The target was the interleukin-2-like protein of Dicentrarchus labrax.

Target sequence: MEQSFRIALCMCLLIGYLQATPVPTPQSCFEMDDLRFHLLHGSCKNNVTLTTPTNVKETCYSAAMERFMEGLERAQTECNGDNERFSQTLEALKVGNECYKHTNSSQCDLEAETQQFDEFVYATEAFVQLLNTKKRQ

Starting minibinder: SEEEKKEILEEFREEYEGLSEELRYLRRKRKEKEENGEDTEEDEELERIVNEMKEEIIEMQIEYLQGKQQ

Here is the predicted structure of the unmutated complex.
Amino acid sequence: MEQSFRIALCMCLLIGYLQATPVPTPQSCFEMDDLRFHLLHGSCKNNVTLTTPTNVKETCYSAAMERFMEGLERAQTECNGDNERFSQTLEALKVGNECYKHTNSSQCDLEAETQQFDEFVYATEAFVQLLNTKKRQ
Amino acid sequence: SEEEKKEILEEFREEYEGLSEELRYLRRKRKEKEENGEDTEEDEELERIVNEMKEEIIEMQIEYLQGKQQ
């Protein structure tokens, strides 16, 4: 599959490329150890579906982050799961979101897609990690 | 299948988590060199490269979640 080939290529590049030009290093706003997304998987017993922002432009990342957090709040209410786990993740997201904060564009019409709970968790984690690869301050 | 899809998503997650651990190590090493007054140019560039690799893996998983793969 194309994904497996690209993953293998990334490992080879890591080994072979240790020298290059200086570039500003991004700073991470979200502490993944505090978010504990791995503990949310399987925690929703009710087959809840959630709305995931898609095709998000970089100028709308902050708006999308709020939509992801709203989705997790909705899941906390609807899943009949461990409220403490959801609260822990949501509080850590709030901290990272305050650190990240960027001005949205004047108009953010976010596309969205309906996903099952576990897919939503993967999407949220991927998006948070994407924010961590971008500049902050 | 749903099981196959979850395995693929987990493979992506494991890969970018591994790159995240490498970044944490590299950042700690760079900070130690700064405190010792050592040159950090090579460390900074490696951080940039690993960060770009992480971004690509994440973007691939996002595209997969959006059904753009297969």

All structures and binding effects described here were computed rather than measured.

## Variant 1

Predicted affinity following L23Y/L65I fell far below that of the starting design, which remained the baseline. Binder L23 had made no stable target contact, whereas L65 had rested against target Y122 and A123. The variant could not be placed reliably on the target. Branching near the backbone at position 65 may have spoiled the fit, but neither replacement was isolated.

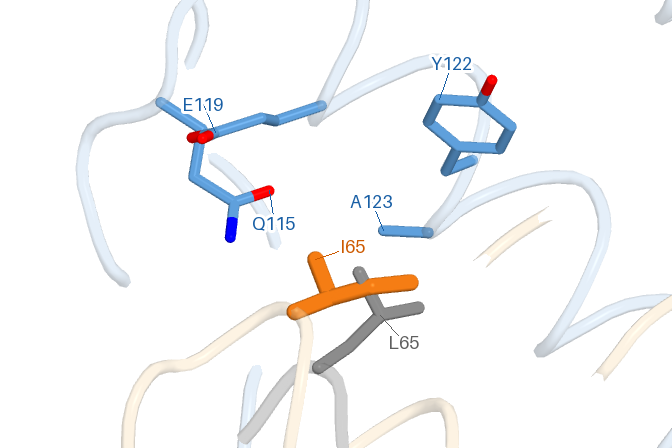
L65I beside target Q115, E119, Y122 and A123, with the old side chain gray, the new one orange and target residues blue. The close-ups each come from a single predicted structure, whose polar contacts are dashed; only those that persist from model to model count as bonds in the text.

## Variant 2

Modelling E10F/E45L suggested much poorer binding. Binder E10 had hydrogen-bonded to target Y122, whereas F10 found no lasting partner. Previously unengaged, position 45 now met target A20, and the binder shifted, losing contacts with target E125 and Q129. The missing bond to Y122 was a plausible cause, although L45 may have contributed.

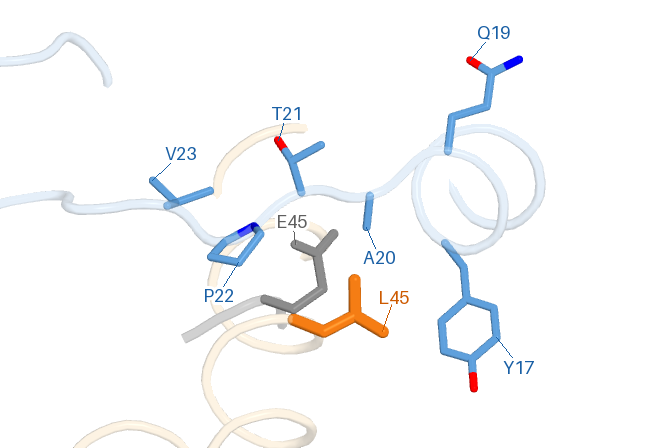
E45L near target Q19, A20, T21 and P22.

## Variant 3

I58A was a predicted improvement and became the baseline. In the binder's second helix, I58 had lain against target A126, Q129 and L130; alanine kept only the latter two. The binder moved, its Y16 gaining a hydrogen bond to the target Q129 backbone as its K54 lost one to that residue. The smaller side chain probably let the helices settle more favorably.

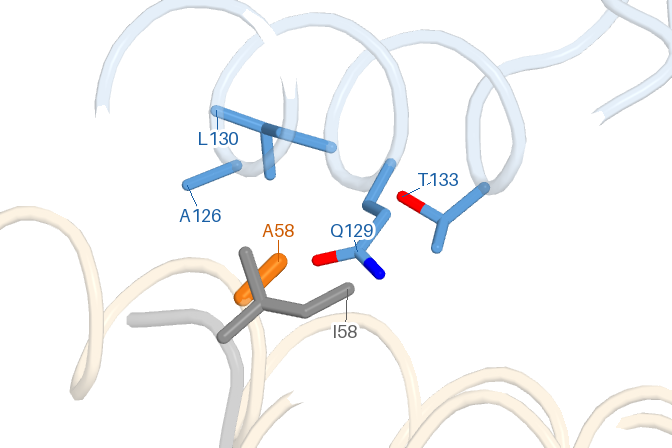
I58A with target A126, Q129, L130 and T133.

## Variant 4

Computed affinity following L23Y stayed near the baseline, and the replacement was not kept. Tyrosine reached target Q27 from the first helix, where leucine had lacked a steady partner, without evident benefit. This tolerance pointed to L65I as the problem in variant 1, although the baseline had since changed.

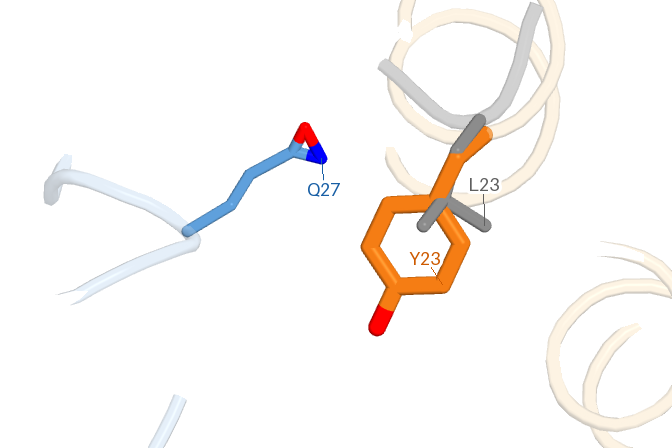
L23Y with target Q27.

## Variant 5

Modelling E21D suggested essentially unchanged binding, so E21 was retained. Neither acid engaged the target consistently from this first-helix position, and shortening the side chain while preserving its charge presumably mattered little.

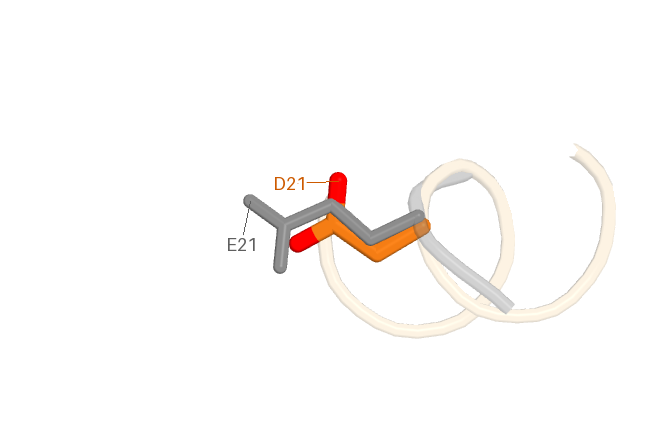
E21D, with the old binder overlaid on the new pose and no target residue near enough to draw.

## Variant 6

K6Q was predicted to be neutral and was not adopted. Lysine and glutamine both only grazed target Y122 from the first helix. Although the binder shifted, the positive charge here appeared dispensable.

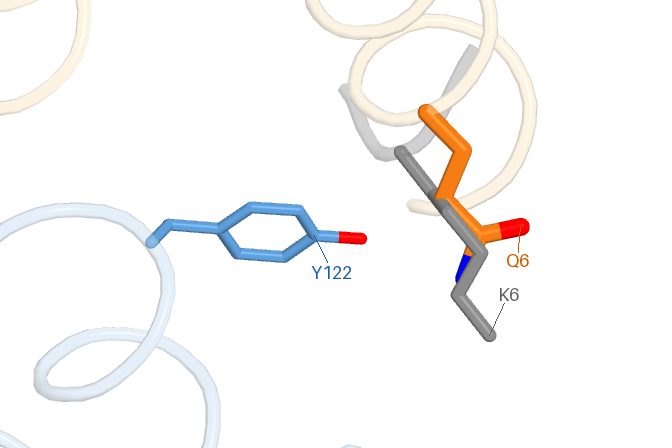
K6Q with target Y122.

## Variant 7

Expected affinity following E22Y/L65F dropped sharply from the baseline. Binder position 22 had no stable contact before or after, while F65 met target Y122 and A123 as leucine had. The contacts did not explain the loss, though the binder moved, possibly to accommodate the larger, rigid ring.

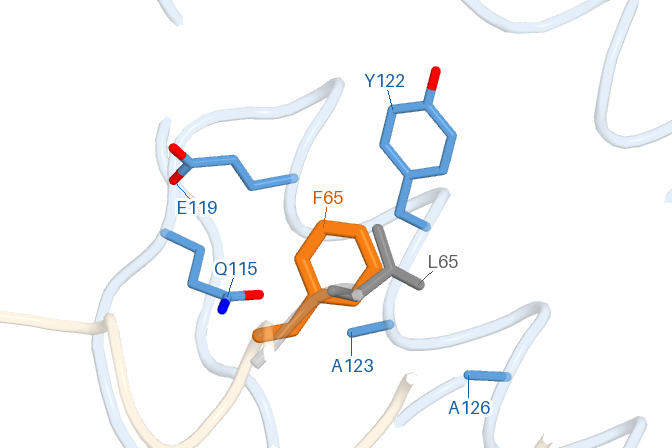
L65F with target Q115, E119, Y122, A123 and A126.

## Variant 8

Modelling Y16F suggested far weaker binding. Phenylalanine in the first helix still lay against target Q129 and also reached T133, but lacked the hydroxyl needed for the hydrogen bond to the Q129 backbone. A bulky aromatic ring here seemed acceptable only when it supplied that bond.

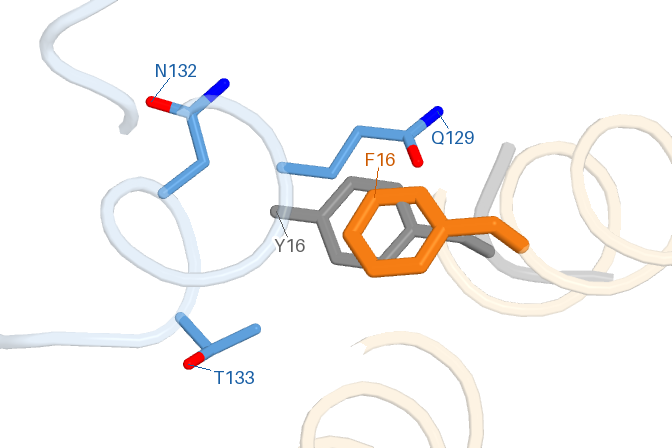
Y16F with target Q129, N132 and T133.

## Variant 9

Y16L/E44D was a computed improvement, and both replacements joined I58A in the baseline. L16 kept contact with target Q129 without the backbone bond, while position 44, previously unengaged, brushed target T25. The binder repositioned: its S20 and R27 gained hydrogen bonds to target Q129 and S28, respectively, its R24 formed a salt bridge with target D33, and its A58 left Q129. Leucine, smaller than either aromatic residue, may have allowed this seating, but its effect was not separated from that of E44D.

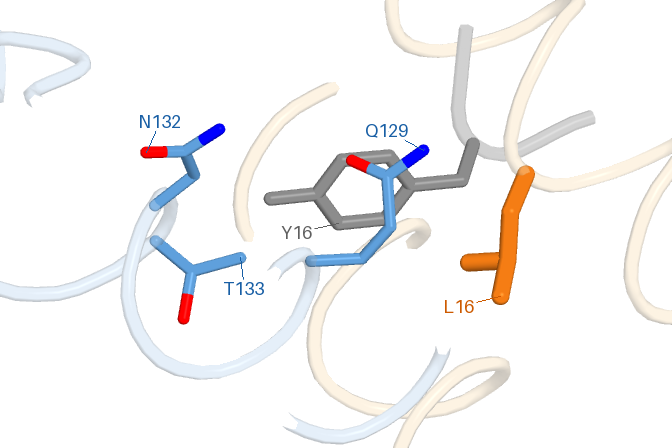
Y16L with target Q129, N132 and T133.

## Variant 10

Predicted affinity following E11N/L16E decreased relative to the new baseline. Binder position 11 remained without a steady partner. E16 still touched target Q129, but the binder shifted, and its S20 lost the hydrogen bond and its K54 the packing against that residue. Partly burying a carboxylate in place of leucine was a plausible cost.

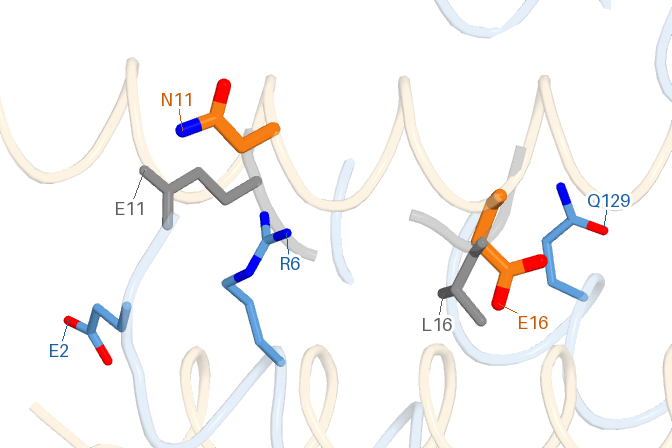
L16E and E11N with target E2, R6 and Q129.

## Variant 11

Modelling R27W/E45G suggested similar binding, and the baseline stood. Binder R27 had hydrogen-bonded to target S28 and the P26 backbone; tryptophan instead leaned on target Q27. Position 45 made no lasting contact in either form. Either the new packing compensated or the arginine's bonds contributed little.

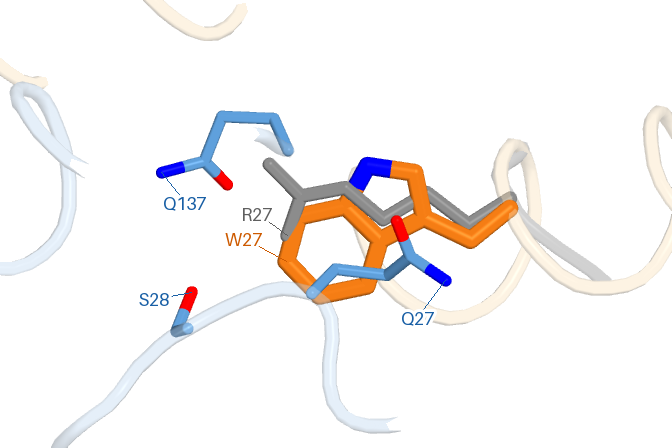
R27W with target Q27, S28 and Q137, the old binder overlaid on the new pose.

## Variant 12

E55M was neutral in the predictions and was not retained. Methionine in the second helix preserved contact with target T133 and exchanged the salt bridge to target K134 for packing against it. Binder M53 also reached target A8, while binder E17 approached the like-charged target E125. These gains and losses may have cancelled.

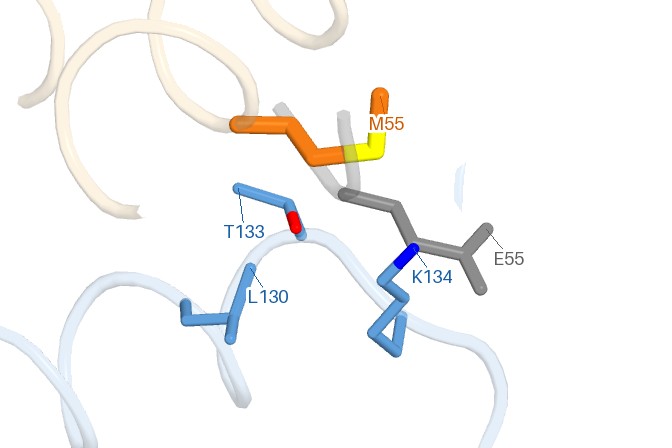
E55M with target L130, T133 and K134.

## Variant 13

Computed affinity following D44N/N51H fell below the baseline. Like asparagine, H51 lay against target T133 and hydrogen-bonded to its backbone, and it also reached target T25. Position 44 traded a glancing contact with T25 for equally faint ones with target P22, V23 and P24. Further contacts appeared elsewhere, so the decline had no clear structural explanation.

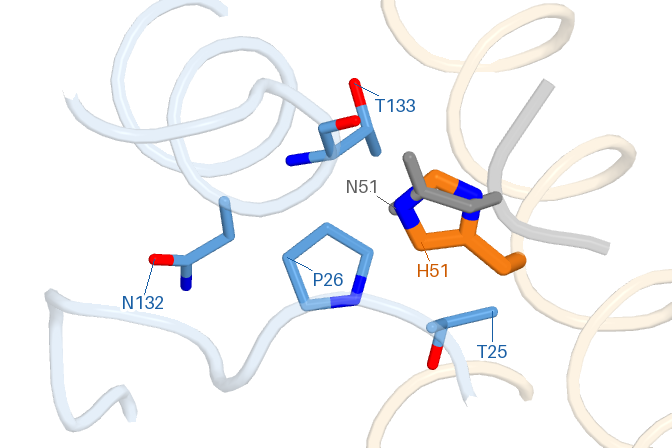
N51H with target T25, P26, N132 and T133.

## Variant 14

Modelling E47L/Q66N suggested little change in binding, and neither replacement was kept. L47 gave up the glutamate's contact with target T25, while the shorter amide at position 66 still reached target T54. The T25 contact therefore seemed expendable.

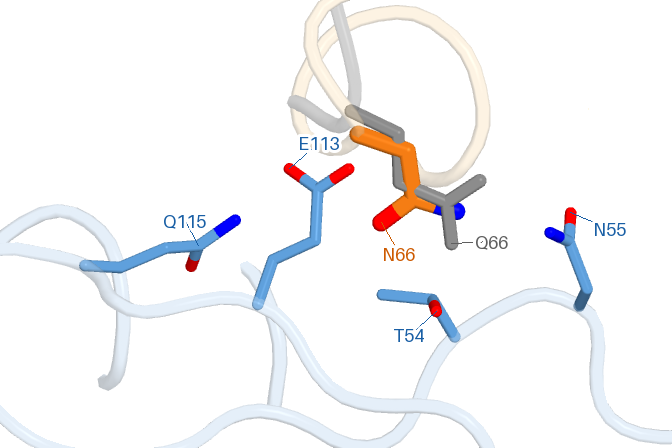
Q66N with target T54, N55, E113 and Q115, the old binder overlaid on the new pose.

## Variant 15

L16I/R27K amounted to a neutral predicted change, leaving the baseline intact. Isoleucine preserved packing against target Q129, whereas lysine only skimmed target T25, P26 and S28, without the arginine's hydrogen bonds. Binder S20 lost its bond to Q129, and binder R24 its salt bridges to target E31 and D33. These polar contacts apparently were not essential.

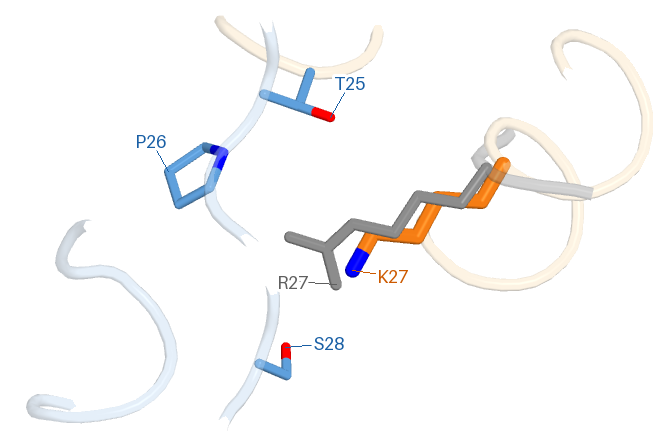
R27K with target T25, P26 and S28.

## Variant 16

Expected affinity following E47D/A58I decreased greatly from the baseline. D47 no longer reached target T25, and the restored I58 touched target A126 and Q129 as well as L130. The binder shifted, separating its L16 from Q129 and its R24 from target E31 and D33. Together with variant 3, this suggested that bulk at position 58 hindered seating, although E47D may have contributed.

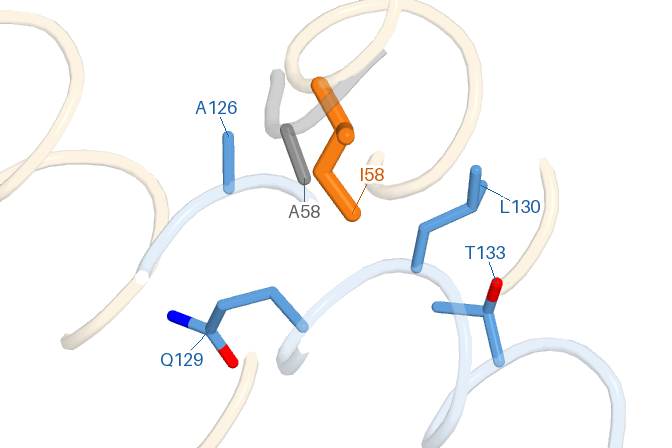
A58I with target A126, Q129, L130 and T133.

## Final design

The best design was variant 9, carrying Y16L/E44D/I58A. It was predicted to bind better than the starting design, with a confidently modelled interface.

Final sequence: SEEEKKEILEEFREELEGLSEELRYLRRKRKEKEENGEDTEEDDELERIVNEMKEEIAEMQIEYLQGKQQ

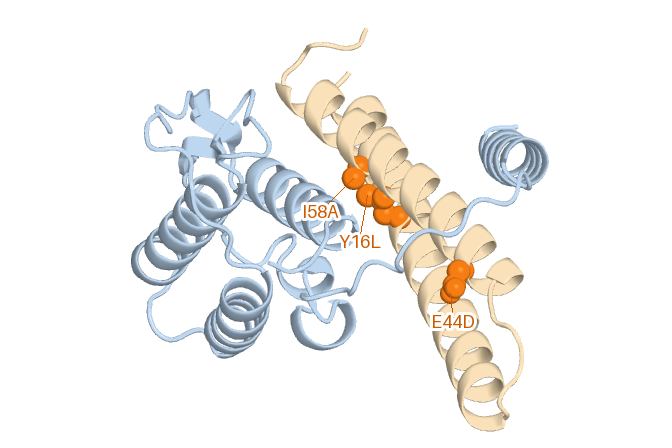
The final complex, with the target pale blue, the binder pale orange and side chains that differ from the start as orange spheres.

The predictions favored two binder helices seated along the target's helical surface from E119 to T133. The clearest preferences were a small residue at binder position 58, against target L130, and an aliphatic one at 16, against target Q129. Paired replacements also supported keeping leucine at 65 against target Y122 and A123, glutamate at 10 for hydrogen bonding to Y122, and, more tentatively, asparagine at 51 beside target T133. Binder L9 and I62 supplied nonpolar packing, and K5 and K54 made polar contacts with target E119 and Q129, respectively, but none of these was varied.

Binder positions 6, 21, 23, 27, 55 and 66 each tolerated a replacement without predicted gain. The predictions disfavored isoleucine at 58 and phenylalanine at 16 and, less certainly, an acid at 16 or a beta-branched or aromatic residue at 65. Side chains that let both helices settle appeared to matter more than additional contacts.